The target is a ParE-like toxin domain-containing protein of a type II bacterial toxin-antitoxin system from Actinomycetota.

Target sequence: MEYQLKFHPAAAKDLFKLAKNSKALGQIIIDNHLPKIVGDPLNAGRRKKGDLSHIFGYNFNYQRVSYRILYQVENDTVRIIALGVHDVAYKKAKKRREQ

Starting nanobody, numbered sequentially along the chain: EVQLLESGGGLVQAGDSLRLSCAASGRTDDIYVMGWFRQAPGKEREFVAAIFVIVGFTYYADSVKGRFTISRDNAKNTVYLQMNSLKPEDTAIYYCAASNNFSLRKYNPLSSYNYWGQGTQVTVSS

The predicted pose of the binder on its target:
Amino acid sequence: MEYQLKFHPAAAKDLFKLAKNSKALGQIIIDNHLPKIVGDPLNAGRRKKGDLSHIFGYNFNYQRVSYRILYQVENDTVRIIALGVHDVAYKKAKKRREQ
Amino acid sequence: EVQLLESGGGLVQAGDSLRLSCAASGRTDDIYVMGWFRQAPGKEREFVAAIFVIVGFTYYADSVKGRFTISRDNAKNTVYLQMNSLKPEDTAIYYCAASNNFSLRKYNPLSSYNYWGQGTQVTVSS
């Protein structure tokens, strides 16, 4: 199944900020991590529990920092709702999920 | 649902510059890559340059690196190709292309681009 990728507008800004601070980080997100999510979104990340039960979390490490990409899956669409360091991304996703 | 409109082509002398424009309209919120391809007579369409619009990362074919610059104006959904130090071998129809496929930096194949303009002719005389 081929999924479409969409960004919440604030998540696009998250990616821009990460890539501005580190071009190498931005490149691996674009080249490696986002493609893994889009290619198999139900398995690439883990479904969250509790108040974020319809959101998936995808984790990766870069230079000893843990990053998280939070996304929703609806029909054939993967919607990226937050990206950032672990705790910050979760708080962003909680706020943005209703938008 | 996305329409691409190129402009700025023409006839110039070797060593001259041209700037191509590509305006995107319609449902552009799903477009993550915009770029330029070209096709010379009797040859296959080849990659020239691309920009990943969210972060502004740019990619160039080796044959144009250092001479061509891709840029964009997010407010107008427009990308530009500044072509400097033009050579006769740059003569081609230049096509604007756009993609909703996020992995295009790793793969620059024609099949990864979903939307195409009609092309604009660039002719560089000796």

All structures and effects on binding are a prediction model's plausible estimates, not measurements.

The first mutant is V55T+L104G. Binder V55 rests against target L15, A19 and I30, while L104 has no stable contact. Predicted affinity increases, and the mutant becomes the running best. T55 keeps the same partners, G104 grazes target I30, D31 and P35, and binder F102 loses target F7. Threonine's valine-like shape probably preserves the packing, and glycine may let CDR3 settle closer.

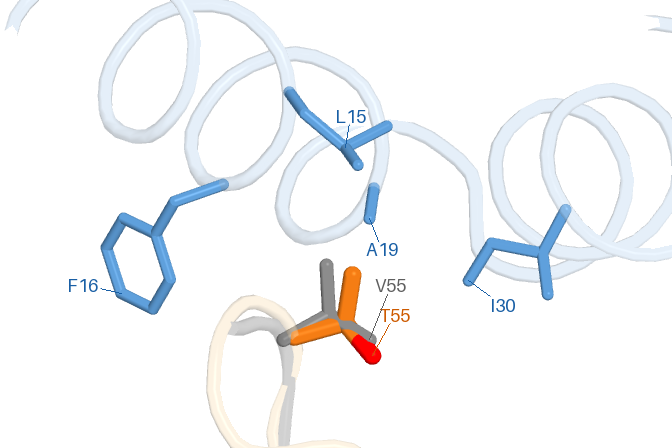
V55T beside target L15, F16, A19 and I30, with the old side chain gray, the new one orange and target residues blue. These views use one predicted model apiece and draw its polar contacts as dashes; only those that persist from model to model count as bonds in the text.

In D30S+F102V, the original aspartate forms a salt bridge with target K6, and the phenylalanine covers target L5, I30, L34 and P35. This mutant scores below the running best. S30 only brushes the lysine, which pairs with binder D29 instead, and V102 retains just target L5 and L34. Reduced hydrophobic coverage may contribute.

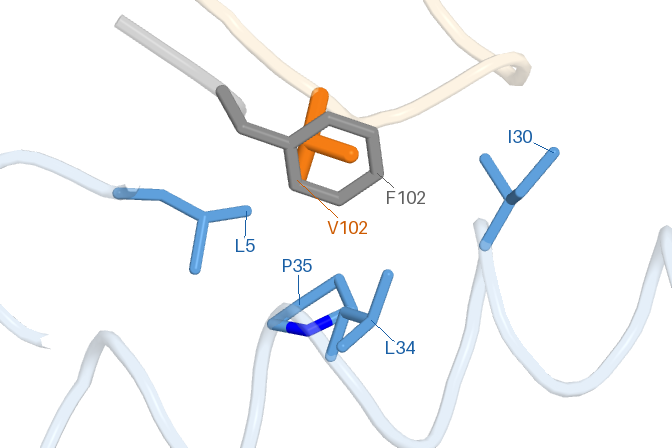
F102V with target L5, I30, L34 and P35.

Y32Q+G104V replaces a tyrosine that lies against target K6 and F7 and hydrogen-bonds to the F7 backbone, along with the lightly touching glycine. Computed binding goes down sharply. No reliable pose emerges, so lost aromatic packing and a crowded CDR3 are only possible explanations.

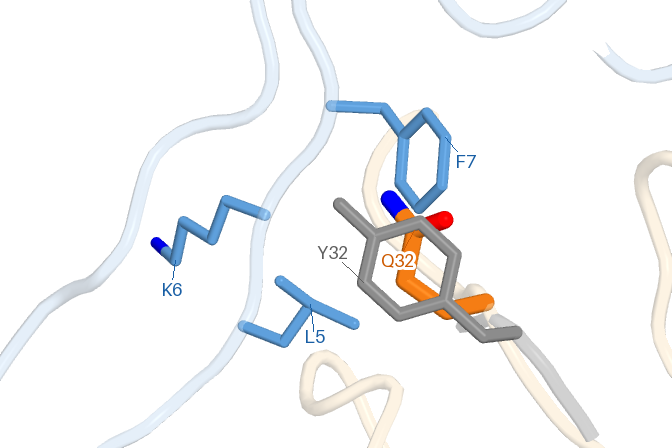
Y32Q with target L5, K6 and F7.

D30K+Y59L alters the aspartate paired with target K6 and a CDR2 tyrosine that skims target D31. The mutant is predicted to bind far worse and cannot be placed with confidence. Repulsion between the new lysine and target K6 is a plausible cause.

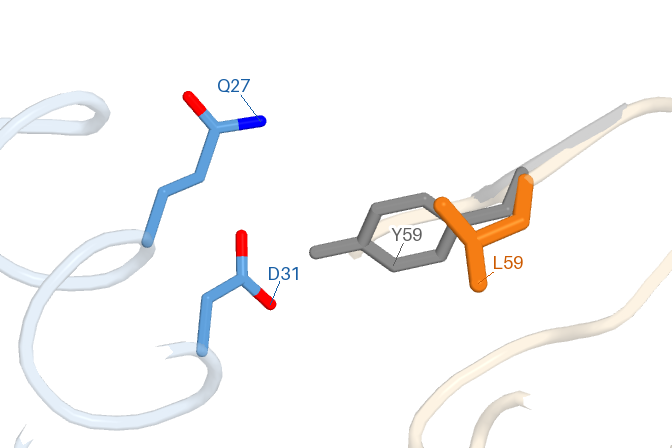
Y59L, laid onto the running best's pose, with target Q27 and D31.

F52W+F57H changes two CDR2 rings: F52 touches target I30, and F57 lies across the target's helical residues A19, K23, G26, Q27 and I30. Predicted affinity is essentially unchanged, and neither mutation is kept. W52 adds target F7, while H57 loses target A19 but hydrogen-bonds to the K23 and Q27 backbone. Binder Y59 gains bonds to target Q27 and D31, and binder F102 leaves target I30. The gains and losses may cancel.

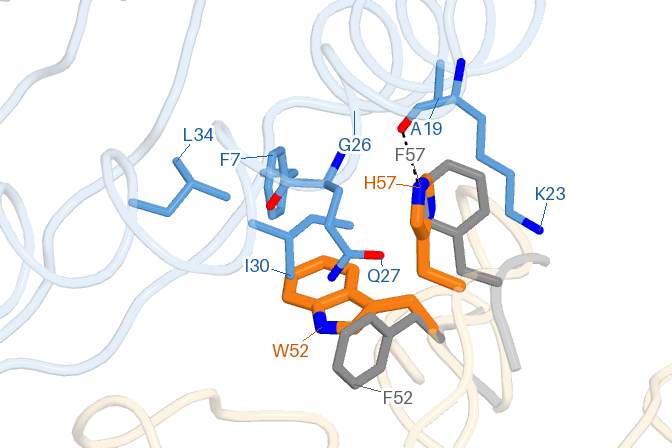
F52W+F57H with target F7, A19, K23, Q27 and I30.

F57R+G104R puts arginine in place of that helix-covering ring and the glycine near target I30, D31 and P35. The modelled interaction gets weaker. R57 forms a salt bridge with target D31 but packs only against Q27, and R104 reaches target P35, V38 and G39. These additions apparently do not repay the loss of broad aromatic contact.

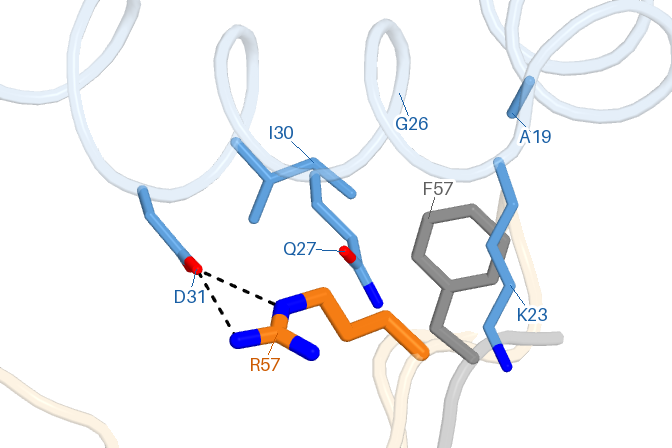
F57R with target A19, K23, Q27, I30 and D31.

In V53L+N101S, the valine has no lasting target contact and the asparagine leans on target Q4. Computed binding goes up, and both mutations are carried forward. L53 stays out of contact, and S101 lightly touches target Q4 and L5. Binder F52 gains target F7, and binder F102 forms a backbone-to-backbone hydrogen bond with target L5. The smaller serine may let CDR3 approach that strand.

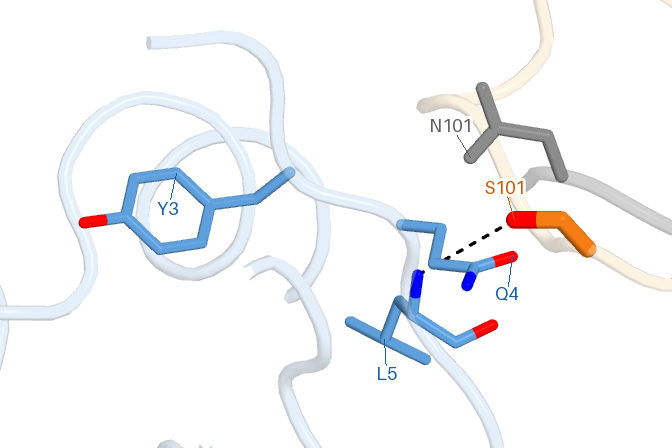
N101S with target Y3, Q4 and L5.

F52H+F102V replaces one ring contacting target F7, L15 and I30 and another contacting target L5, I30, L34 and P35. The mutant scores above the running best and succeeds it. H52 keeps only target I30, while V102 keeps target L5, L34 and P35 without the backbone bond. Binder D29 pairs with target K6, and binder Y32 shifts onto target L5, moving its backbone hydrogen bond there from F7. Since F102V also appeared in a losing pair, its effect probably depends on context, perhaps on this rearrangement.

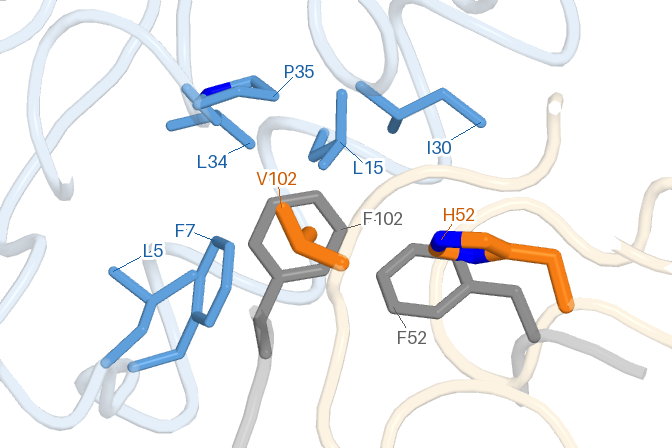
F52H+F102V with target L5, F7, L15, I30, L34 and P35.

Y32Q+S103G exchanges the tyrosine, now on target L5 and F7, and a serine hydrogen-bonded to target D31. Predicted affinity decreases greatly. The binder adopts a different pose, with Q32 touching target F7 and bonding to its backbone, and G103 grazing target K6. Removing two separate anchors may undermine the earlier orientation.

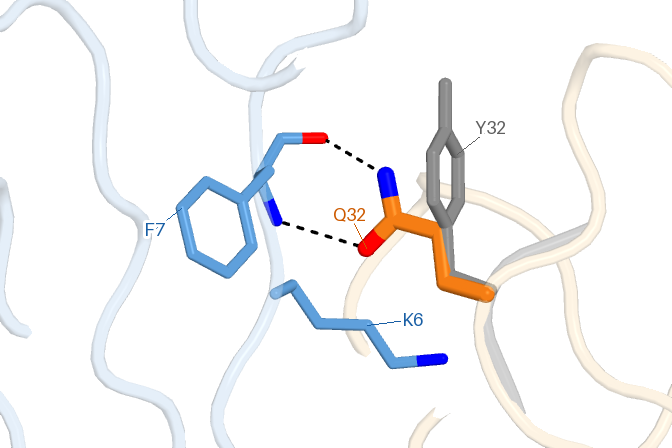
Y32Q with target K6 and F7, the old binder laid onto the new pose.

In I54T+R105Y, the isoleucine sits against target A12 and L15, and the arginine makes a salt bridge and a backbone hydrogen bond with target D31, plus a bond to target N32. The modelled interaction gets much weaker. T54 keeps its neighbors, but Y105 merely rests on target D31. The lost polar bonds are a likely cause, although a hydroxyl in a nonpolar patch could also be costly.

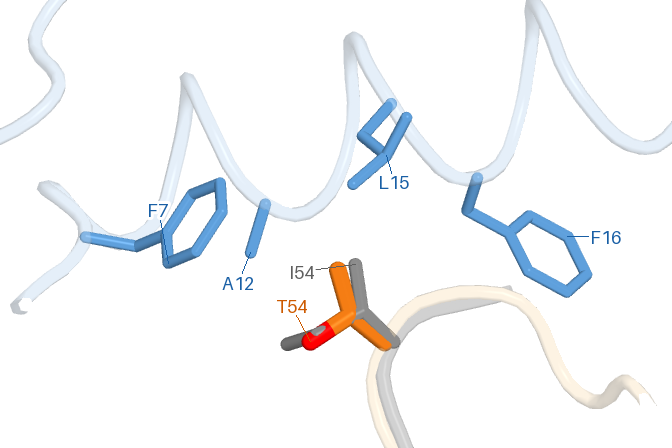
I54T with target F7, A12, L15 and F16.

F57Y+V102S modifies the ring on the target's helical face and the valine on target L5, L34 and P35. Computed binding goes down steeply. Y57 preserves the packing and bonds to the backbone of target A19, S22 and K23. S102 hardly engages its hydrophobic surroundings, binder D29 loses its salt bridge, and binder S103 and G104 lose their bonds to target D31. This suggests that position 102 needs a nonpolar side chain.

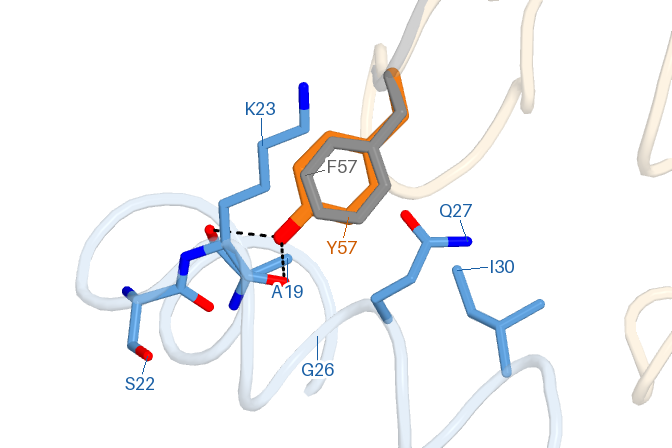
F57Y with target A19, S22, K23, G26, Q27 and I30.

Y32M+V102I changes the tyrosine on target L5 and F7 and the valine on target L5, L34 and P35. It scores far below the running best. I102 adds target I30, but M32 touches only target F7. Methionine cannot supply the tyrosine's hydrogen bond to the strand, which may outweigh the extra packing.

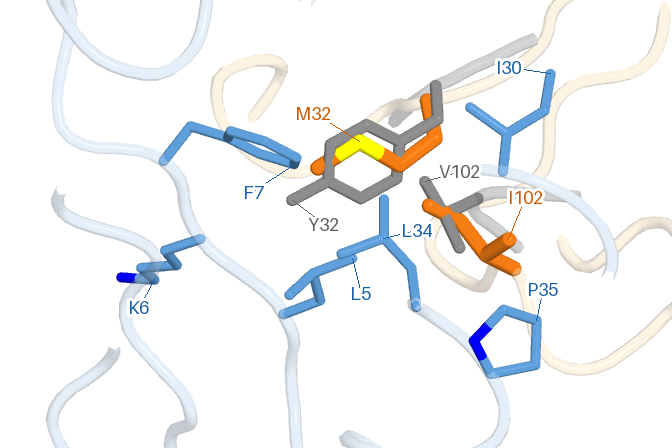
Y32M+V102I with target L5, F7, I30, L34 and P35.

Y32V+R105N shortens the same tyrosine and the arginine that holds target D31 and N32. A large decrease in predicted affinity follows. V32 makes no persistent contact, and N105 bonds to the backbone of target D31 without a salt bridge. Binder D29, S103 and G104 also lose polar contacts, so both CDR1 and CDR3 seem to loosen.

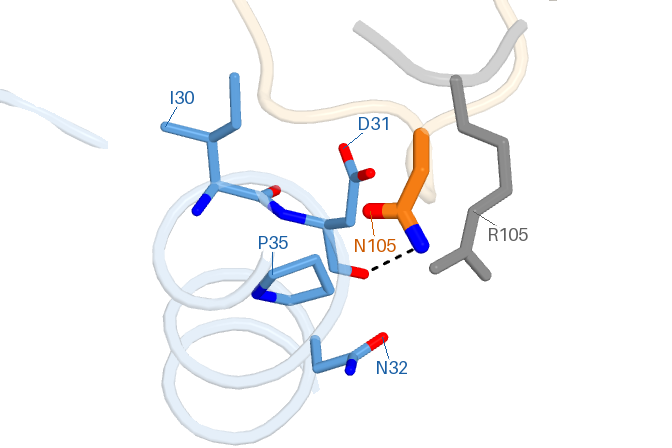
R105N with target I30, D31, N32 and P35.

Y32N+F57Y alters the rings facing the target's L5 and F7 and its helical surface, respectively. The mutant is predicted to bind much worse. N32 retains the bond to the target L5 backbone but packs only against F7. Y57 adds backbone bonds to target A19 and K23, while binder S103 and G104 lose their bonds to target D31. A hydrogen bond without the ring may be insufficient at position 32, though F57Y could share the blame.

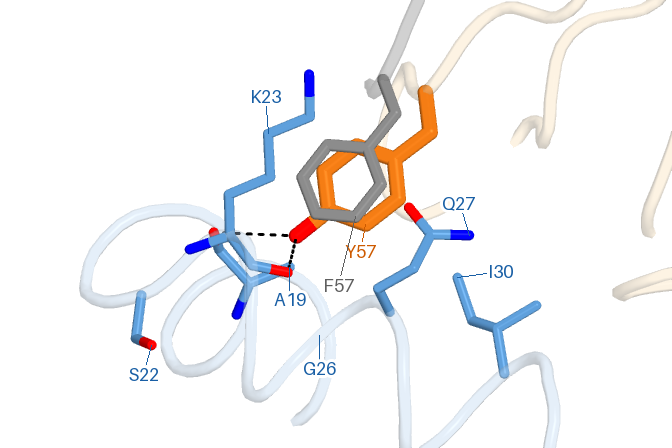
F57Y with target A19, S22, K23, G26, Q27 and I30.

F57L+V102W shrinks the helix-covering residue and enlarges the one on target L5, L34 and P35. The modelled interaction becomes far weaker. L57 holds only target K23 and Q27. W102 adds target I30 and V38, but binder Y32 stops packing against target L5, and some hydrogen bonds to target D31 disappear. The tryptophan may displace its neighbors while leucine leaves the helix underfilled.

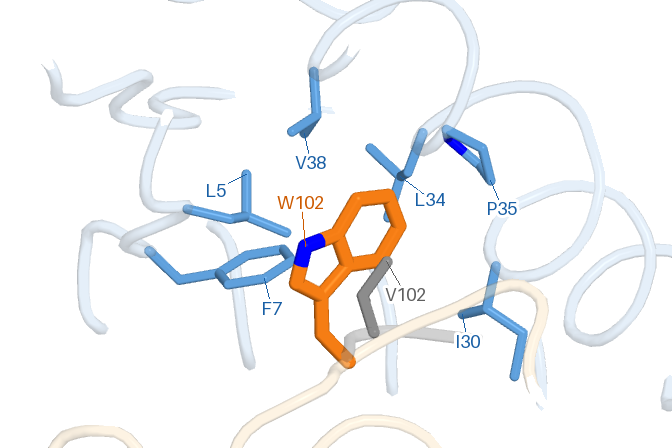
V102W with target L5, I30, L34, P35 and V38.

F57W+G104F enlarges that same CDR2 ring and the glycine whose backbone bonds to target D31. Computed binding holds about level, and the running best stays. W57 keeps all the phenylalanine's partners, and the F104 backbone bonds to target Q27 and D31. Binder V102 and S103 gain contact with target I30, while binder T55 loses target L15 and I30 and binder S103 loses its bond to target D31. The trade appears even.

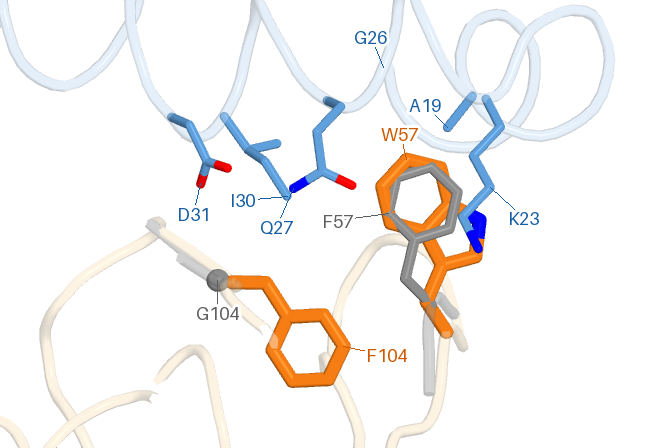
F57W+G104F with target A19, K23, Q27, I30 and D31.

Y32E+G104I replaces the tyrosine on target L5 and F7 and the glycine bonded to target D31. Predicted affinity decreases drastically, and no dependable pose is found. A charge probably suits the tyrosine's nonpolar site poorly, and a β-branched residue might strain CDR3.

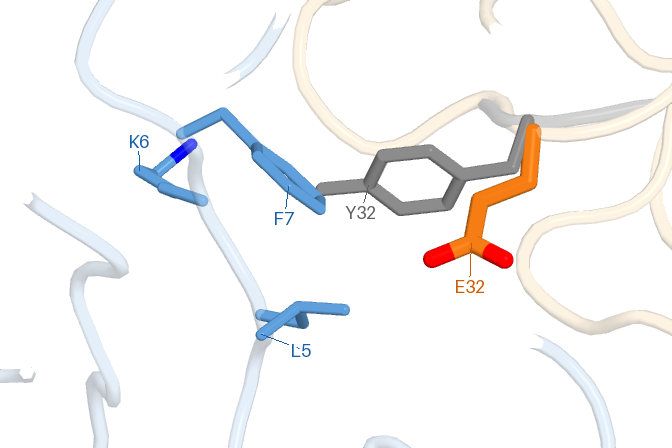
Y32E, laid onto the running best's pose, with target L5, K6 and F7.

D29Y+G104F changes an aspartate salt-bridged to target K6, together with the same glycine. It scores on a par with the running best and is not kept. Y29 lies against the lysine, and the F104 backbone again bonds to target Q27 and D31. These contacts may offset the lost salt bridges of binder D29 and D30 and the loss of other CDR3 bonds to target D31.

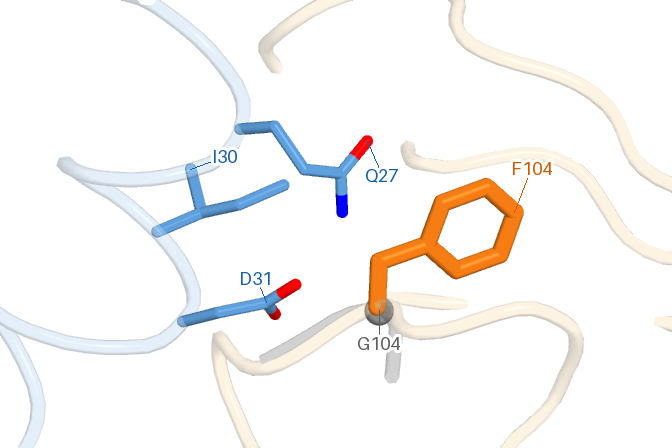
G104F with target Q27, I30 and D31.

In D30S+S111E, the aspartate pairs with target K6 and the CDR3 serine has no regular target partner. The modelled interaction gets stronger, and both mutations are kept. Neither new residue touches the target consistently, so the contacts do not explain the gain.

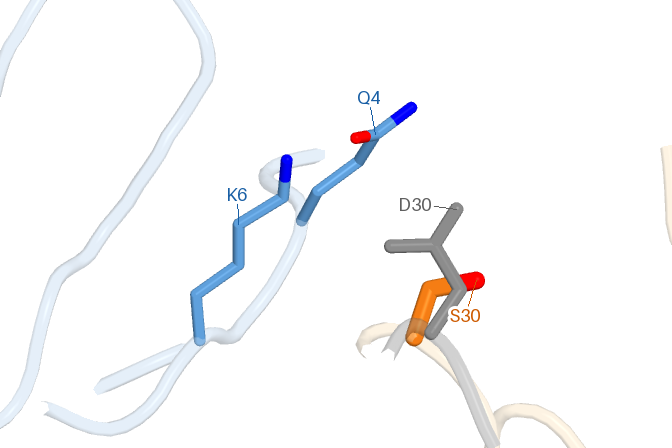
D30S with target Q4 and K6.

The best design overall is D30S+F52H+V53L+V55T+N101S+F102V+L104G+S111E. It has a confidently modelled interface and is predicted to bind far better than the starting nanobody.

Final sequence: EVQLLESGGGLVQAGDSLRLSCAASGRTDSIYVMGWFRQAPGKEREFVAAIHLITGFTYYADSVKGRFTISRDNAKNTVYLQMNSLKPEDTAIYYCAASNSVSGRKYNPLESYNYWGQGTQVTVSS

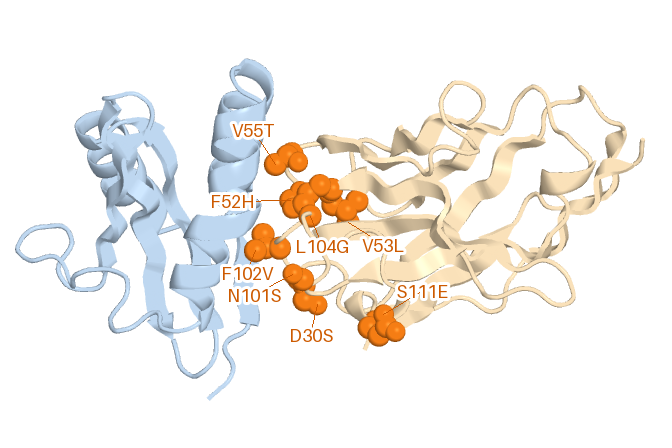
The final complex, with the target pale blue, the binder pale orange and side chains that differ from the start as orange spheres.

The predictions favor a binder that grips the target's strand at L5 and F7, covers its helical surface around I30 and offers polar partners to its D31. Because mutations came in pairs, individual preferences are inferences. Tyrosine is favored at binder position 32, where it combines packing with a bond to the target backbone, and every mutant replacing it scores far lower. Position 57 suits an aromatic ring: phenylalanine is retained and tryptophan and histidine appear tolerated, whereas tyrosine, leucine and arginine occur only in losing pairs. Position 102 suits valine or phenylalanine, with binder H52, I54 and T55 completing the packing. Binder residues 103 to 105 supply the bonds to target D31, preferably with arginine at 105, and position 104 accepts glycine or phenylalanine. Near target K6, one acidic residue seems sufficient. The predictions argue against lysine at binder position 30, serine or tryptophan at 102 and, less certainly, threonine at 54 or β-branched residues at 104.